Changing a nanobody one residue at a time against a DUF3095 protein

The starting design is a nanobody (VHH) of 125 residues, modelled against a DUF3095 domain-containing protein from Mesorhizobium. All the structures and binding effects described here come from computation, and none has been measured.

Starting design: QVQLQESGGGLVQAGGSLRLSCTTSGFTSSILLVSWFRQAPGEEREFVGAIQVIPEKTDYADSVKGRFTISRDNAKNTFYLQMNSLKTEDTAVYYCAALVSATLSFLTEEAYNYWGQGTQVTVSS

Target: MLLALDDAISSAVLAGRAADAEIFGVIDLTSKIEARIGAISLGRAIQFVANASVLGYDVRGAMVLYGDPGTPSLRIWDCEHLWAQYAGALLEP

Here is the predicted structure of the unmutated complex.
Amino acid sequence: MLLALDDAISSAVLAGRAADAEIFGVIDLTSKIEARIGAISLGRAIQFVANASVLGYDVRGAMVLYGDPGTPSLRIWDCEHLWAQYAGALLEP
Amino acid sequence: QVQLQESGGGLVQAGGSLRLSCTTSGFTSSILLVSWFRQAPGEEREFVGAIQVIPEKTDYADSVKGRFTISRDNAKNTFYLQMNSLKTEDTAVYYCAALVSATLSFLTEEAYNYWGQGTQVTVSS
């Protein structure tokens, strides 16, 4: 069975790509403590989470918080799919 | 599409210092990491060091640790390699490379999406 992101989620992410997002649950494999990344754009956060495992991070528990309070966070699977589908478009202003 | 251009290479005496620059242009906001590699005549290109953009984090090959420092000036879209206590063994063409999307280790030259043309560093005894 193929799993895909909801079109509504994809649309909301693209619309909000330039707004601030926060990343939690990313572990730096060198120091073995949670990385502190600070607020960055949603598009940049998705890029980081989708690529960070190769950069020496454990992203299995990653959460990207965006949008209004109560919005479900993006997880590693979401970020990988969004990055694969949209890539640089997520970074456009 | 990111373009890179190295500058600052030249001839320097052993024990001396040299600063290389890697100027980036194009879609520079997409850069995850910039690395320096070097290649001596008859040898394979080897990793020298890298700087992640966000979070800012550096990593160095053992052979240069403590002697070389990578930094950046975001306002100028430029990354620097400060080389101190140079040895004749540091003689090589130095390349900067940018990584935008990562499927391979950043220690591996094949991981990099964009490359500069290289700048020659020659350390005389």

Residues are numbered sequentially along each chain, without an antibody numbering scheme. All three binding loops meet the target, on a largely helical surface. In CDR1, the backbone of Ser29, Ser30 and Ile31 hydrogen-bonds to a patch formed by target Arg44 and Gln47, while Leu32 rests against target Gln47 and Asn51. In CDR2, Gln52 hydrogen-bonds to target Tyr57, Pro55 lies against target Phe48 and Tyr57, and Lys57 forms a salt bridge with target Asp28.

In CDR3, the backbones of Val100 and Ala102 hydrogen-bond to target Gln47 and Asn51, respectively. Ser101 bonds to target Asn51 and Trp83, and Phe106 leans on target Leu55.

Each step makes one change to the working design, meaning the best nanobody so far, and is judged against it.

Step 1. Arginine in place of Ser101, in CDR3, is predicted to diminish binding. Arginine still lies against target Trp83, but the serine's hydrogen bonds to target Asn51 and Trp83 are gone. A new bond from the backbone of binder Ser30 to target Arg44 apparently does not compensate, and serine stays.

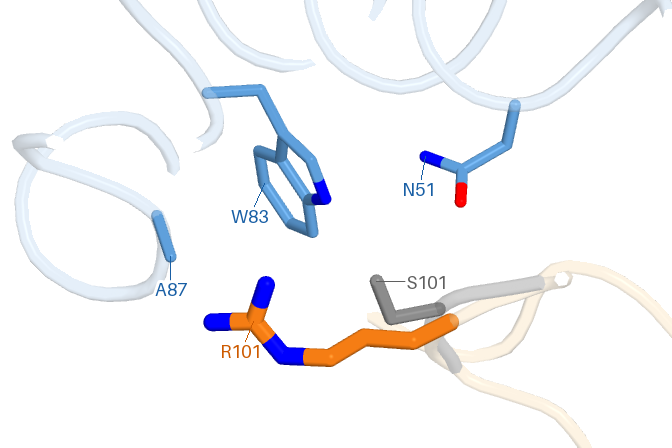
Arginine (orange) in place of Ser101 (gray), with target Asn51, Trp83 and Ala87 in blue. Dashes in these pictures mark polar contacts in a single prediction; the text follows the consensus of the predictions, so the two can differ.

Step 2. Asparagine in place of Val100, also in CDR3, leaves predicted binding about the same. This position bonds to target Gln47 through its backbone, which asparagine can do as well as valine. Binder Ala102 picks up a contact with target Leu55, but with no clear benefit the change is not kept.

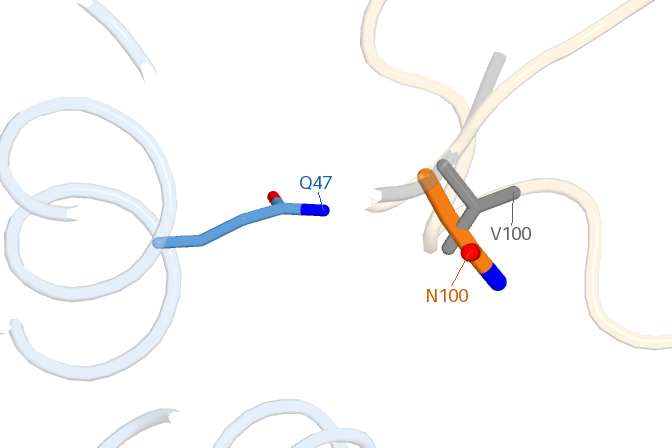
Asparagine in place of Val100, beside target Gln47.

Step 3. Isoleucine in place of Gln52, in CDR2, comes out behind in the prediction. Glutamine both rests against target Tyr57 and hydrogen-bonds to it. Isoleucine is shorter, has no polar group in its side chain, and only grazes target Leu55 and Tyr57. The lost bond and looser fit probably explain the result, and glutamine remains.

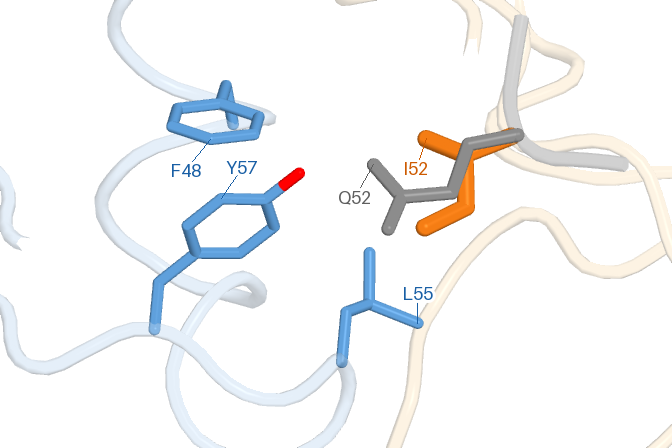
Isoleucine in place of Gln52, with target Phe48, Leu55 and Tyr57.

Step 4. Glycine in place of Ser101 is predicted to diminish binding greatly. The nanobody can no longer be placed reliably on the target, so there are no new contacts to interpret. Glycine removes the hydroxyl that bonds to target Asn51 and Trp83, and it may also make CDR3 more flexible. The change is dropped.

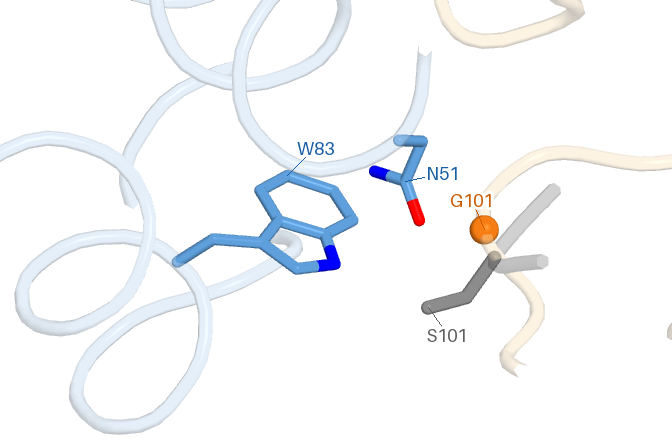
Glycine in place of Ser101, with target Asn51 and Trp83.

Step 5. Lysine in place of Leu104, in CDR3, is predicted to boost binding. Either side chain only brushes target Val54, so the contacts do not explain the gain. One possibility is that a charged group suits a position at the edge of the interface better than a hydrophobic one. Lys104 enters the working design.

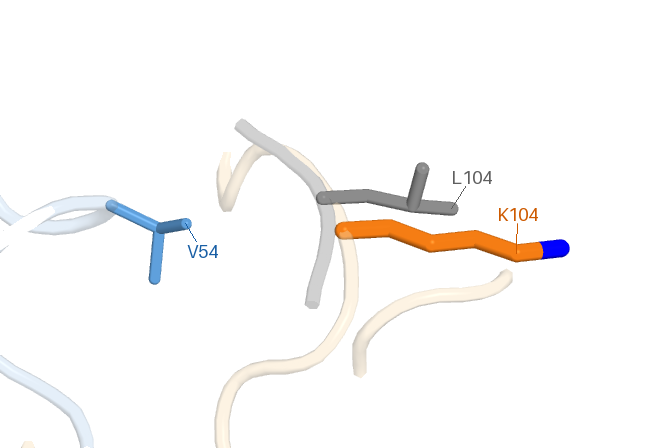
Lysine in place of Leu104, near target Val54.

Step 6. With isoleucine in place of Pro55, in CDR2, the design comes out ahead in the prediction. Proline by now touches target Ile37, Phe48 and Tyr57, and isoleucine covers the same hydrophobic patch. The difference appears next door, where binder Ile54 gains contacts with target Ile37, Arg44 and Phe48. Removing the proline ring may free the loop to settle against the target. Ile55 is carried forward alongside Lys104.

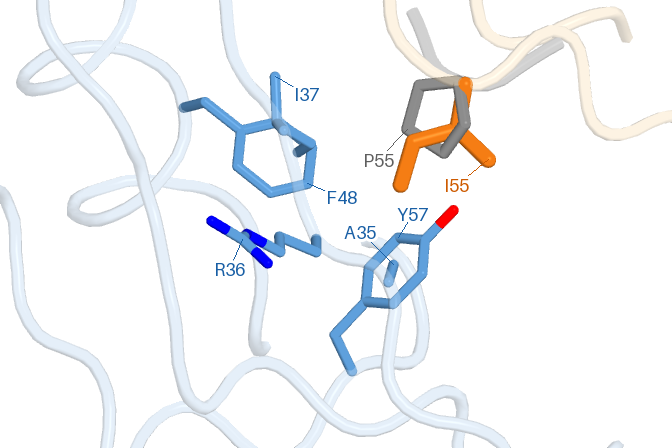
Isoleucine in place of Pro55, with target residues including Ile37, Phe48 and Tyr57.

Step 7. Proline in place of Ser105, in CDR3, falls far behind in the prediction. Both residues make only glancing contact with target Val54, although in another loop binder Ile54 loses touch with target Ile37. That seems too little to account for so large an effect. Proline restricts the backbone and lacks an amide hydrogen, so it may disturb the shape of CDR3. Serine is retained.

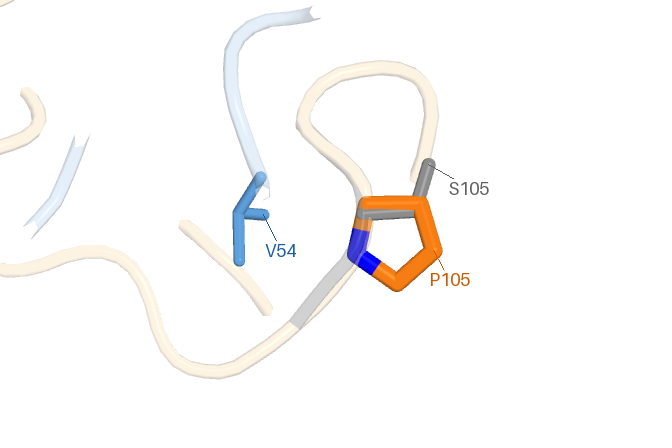
Proline in place of Ser105, near target Val54.

Step 8. Lysine in place of Ser30, in CDR1, comes out about level in the prediction. The backbone bonds that this position now makes to target Arg44 and Gln47 survive, and the longer side chain reaches target Leu91. An added contact need not be an improvement, and the working design keeps Ser30.

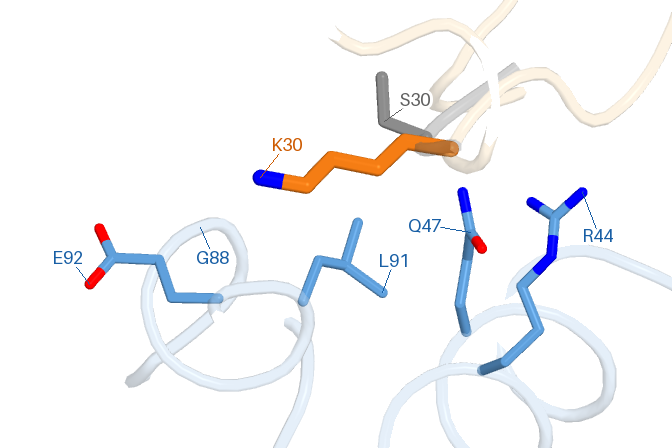
Lysine in place of Ser30, with target Arg44, Gln47, Gly88, Leu91 and Glu92.

Step 9. Methionine in place of Phe106, in CDR3, is predicted to diminish binding sharply. Phenylalanine lies against target Leu55, whereas methionine meets target His81, with the nanobody docked in a different way. Even an exchange between hydrophobic residues can upset the whole modelled arrangement. The change is set aside.

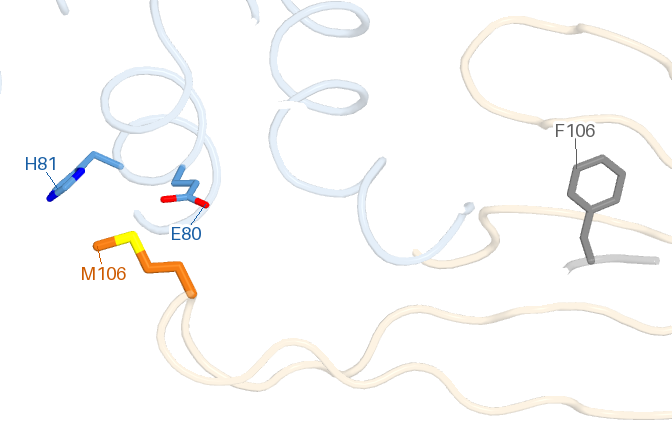
Methionine in place of Phe106, near target Glu80 and His81, with the previous binder overlaid on the new pose.

Step 10. Glutamate in place of Ser30 puts the design behind in the prediction. Like lysine, it reaches target Leu91 and keeps the backbone bond to target Gln47. However, the backbone bond to target Arg44 disappears, as does a contact between binder Phe27 and target Leu91. Since lysine is tolerated, these losses are a likelier cause than side-chain length. Serine stays.

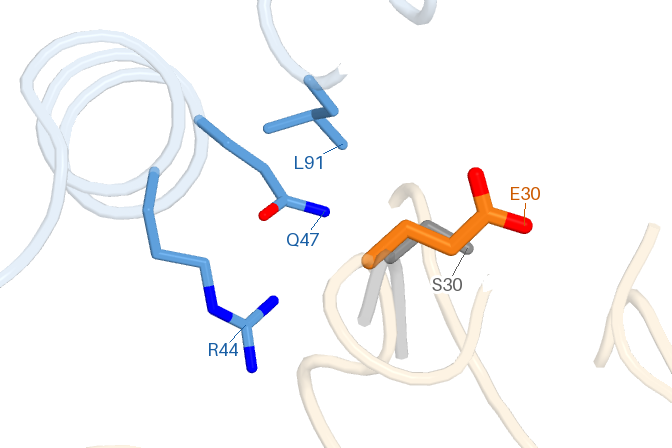
Glutamate in place of Ser30, with target Arg44, Gln47 and Leu91.

Step 11. Valine in place of Lys57, in CDR2, comes out far behind in the prediction. The salt bridge to target Asp28 gives way to a faint contact with target Tyr57, and binder Ile54 parts from target Ile37. A short, wholly nonpolar side chain may be a poor match for this polar spot, and may unsettle the loop as well. The working design keeps lysine.

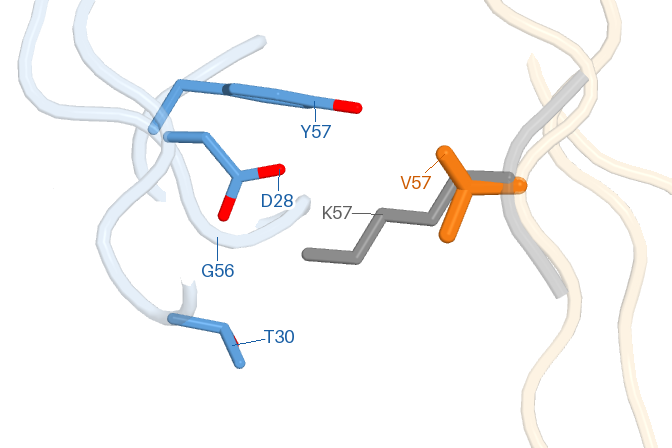
Valine in place of Lys57, with target Asp28, Thr30, Gly56 and Tyr57.

Step 12. Glutamine in place of Leu33, in CDR1, is predicted to diminish binding by a wide margin. Leucine hardly reaches target Leu55, yet with glutamine the prediction finds no dependable arrangement of the complex. The leucine may support the nanobody's own loops in a way a polar amide cannot, though the target contacts cannot show this. Leu33 remains.

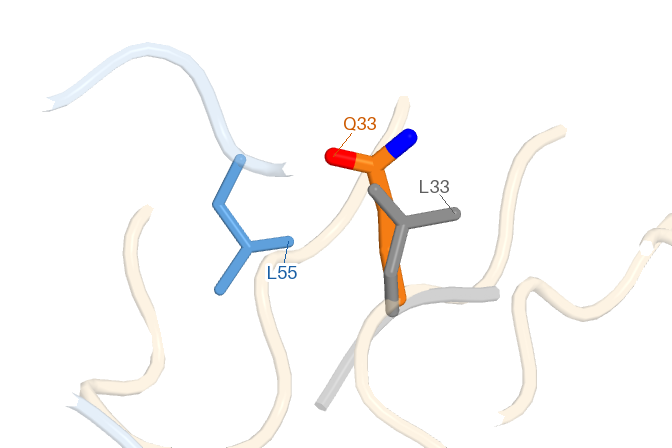
Glutamine in place of Leu33, near target Leu55.

Step 13. Lysine in place of Phe106 is predicted to boost binding. Lysine gives up the ring's contact with target Leu55 and merely skims target Val54, but the interface adjusts around it. Binder Phe27 gains contact with target Gly88, binder Leu33 with target Leu55, and binder Leu107 with target Val54. Meanwhile binder Leu32 leaves target Leu55, and binder Ala102 no longer presses against target Asn51. The benefit probably comes from this redistribution more than from any contact made by the lysine. Lys106 joins Ile55 and Lys104 in the working design.

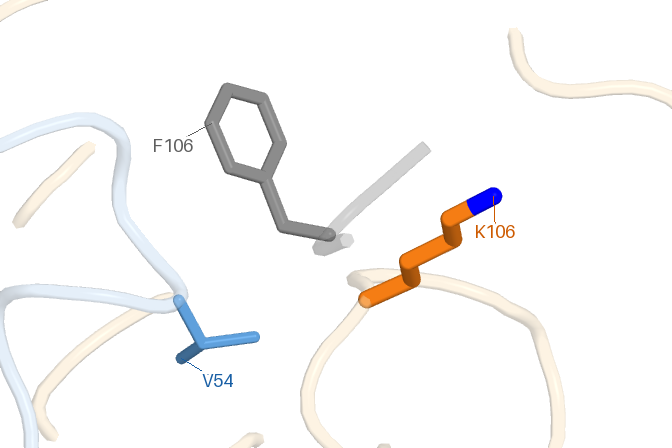
Lysine in place of Phe106, near target Val54, with the previous binder overlaid on the new pose.

Step 14. Histidine in place of Phe27, in CDR1, leaves the design far behind in the prediction. Phenylalanine sits against target Gly88 and Leu91, while the smaller, more polar histidine finds no consistent partner. Binder Ser30 and Ile31 also lose their backbone bonds to the target's Arg44 and Gln47 patch, suggesting that the phenyl ring helps position CDR1. New contacts from binder Ser29, Gln52 and Ile54 do not make up the difference, and Phe27 stays.

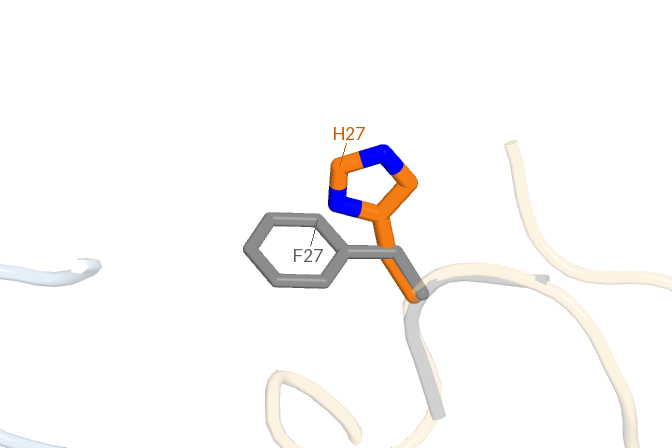
Histidine in place of Phe27, with the previous binder overlaid on the new pose and no target residue near enough to show.

Step 15. Threonine in place of Lys57 makes little difference to predicted binding. As with valine, the salt bridge to target Asp28 is lost and only a light touch on target Tyr57 is left. Binder Leu32 also loses contact with target Phe48. The salt bridge therefore looks dispensable here. Threonine resembles valine in shape but carries a hydroxyl, so polarity may matter, although the arrival of Lys106 between these steps clouds the comparison. Lys57 is retained.

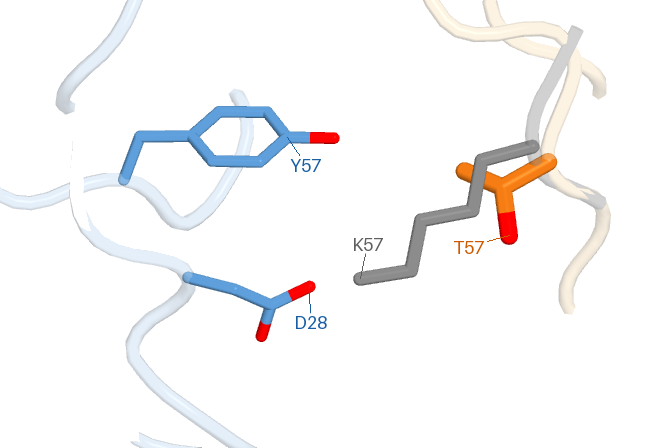
Threonine in place of Lys57, with target Asp28 and Tyr57.

Step 16. Valine in place of Lys106 is predicted to diminish binding severely. Lysine's slight contact with target Val54 is not replaced by any lasting one, and the nanobody shifts. Binder Phe27 comes away from target Gly88 and Leu91, and binder Ser29 switches its backbone bond from target Arg44 to Gln47, while binder Leu32 and Ile54 gain contacts. Together with the methionine result, this suggests that position 106 influences how the whole nanobody sits. Lysine stays.

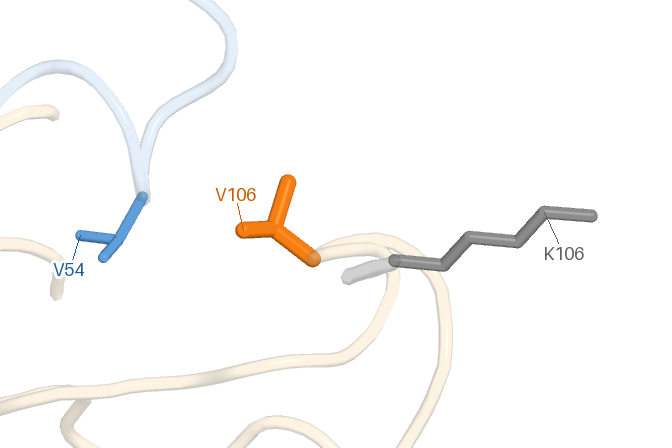
Valine in place of Lys106, with target Val54 and the previous binder overlaid on the new pose.

Step 17. Phenylalanine in place of Ile54, in CDR2, comes out behind in the prediction. Isoleucine fits against target Arg44 and Phe48, but the ring keeps only the arginine contact. Binder Ala102 regains its close fit with target Asn51, yet binder Ser30 and Ile31 lose their backbone bonds to target Arg44. The bulkier side chain may disturb how that arginine meets CDR1. The change is not adopted.

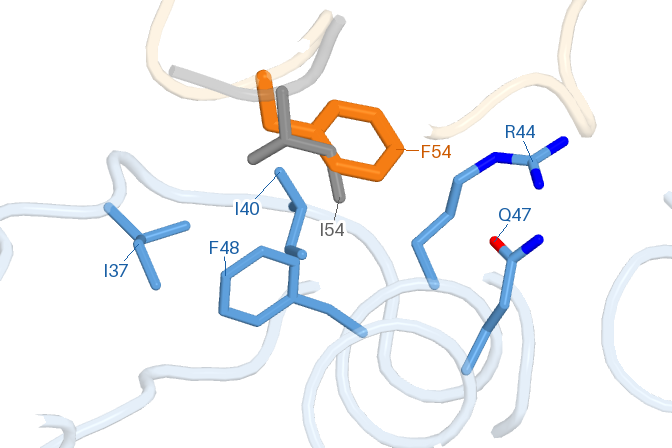
Phenylalanine in place of Ile54, with target Ile37, Ile40, Arg44, Gln47 and Phe48.

Step 18. With tryptophan in place of Ser101, predicted binding is essentially unchanged. Tryptophan lies against target Trp83 without the serine's hydrogen bond, and binder Leu32 loses contact with target Phe48. Contact between the aromatic rings may offset the missing bond in a way arginine and glycine do not. By now the serine also no longer bonds to target Asn51, so there may be less to lose. Ser101 is kept.

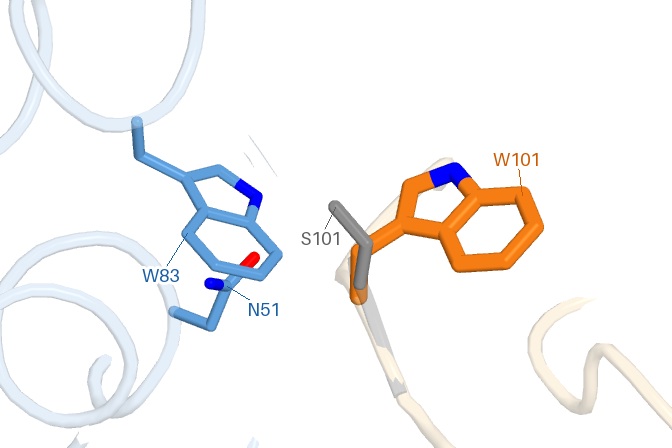
Tryptophan in place of Ser101, with target Asn51 and Trp83.

The best design overall carries isoleucine in place of Pro55, lysine in place of Leu104 and lysine in place of Phe106. It comes out far ahead of the starting design in the prediction, and its interface is modelled with confidence.

Final design: QVQLQESGGGLVQAGGSLRLSCTTSGFTSSILLVSWFRQAPGEEREFVGAIQVIIEKTDYADSVKGRFTISRDNAKNTFYLQMNSLKTEDTAVYYCAALVSATKSKLTEEAYNYWGQGTQVTVSS

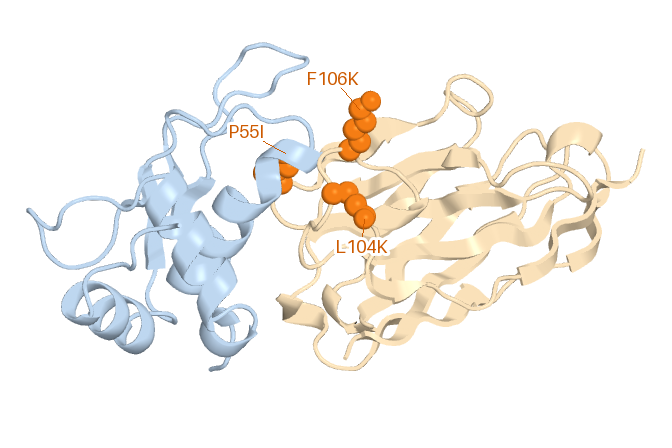
The whole final complex, with the target in pale blue, the binder in pale orange and the side chains that differ from the start as orange spheres.

Against this target, the predictions favor a binder that preserves backbone hydrogen bonds along the helix bearing target Arg44, Gln47 and Asn51. Binder residues 29 to 31, 100 and 102 supply them. Side chains can vary where those bonds survive, as with lysine at 30 or asparagine at 100, whereas glutamate at 30 is disfavored.

Around those bonds, the predictions favor well-fitted hydrophobic side chains. Binder Phe27 covers target Gly88 and Leu91, and binder Ile54 and Ile55 together span target Ile37, Arg44, Phe48 and Tyr57. Isoleucine does better than phenylalanine at 54 and better than proline at 55. The binder's leucines at 32, 33 and 107 meet target Phe48, Leu55 and Val54, respectively. The more polar histidine at 27 and glutamine at 33 are both strongly disfavored.

Among the binder's polar positions, the predictions favor glutamine at 52, which in the final design bonds to target Tyr57 and the backbone of target Leu55. Position 101 accepts serine or tryptophan against target Trp83, but fares worse with arginine and far worse with glycine. Position 57 accepts lysine or threonine, while valine does badly. At the edge of the interface, lysine is favored at both 104 and 106 despite making little contact. Proline at 105 and methionine or valine at 106 are best avoided, since each is predicted to diminish binding greatly.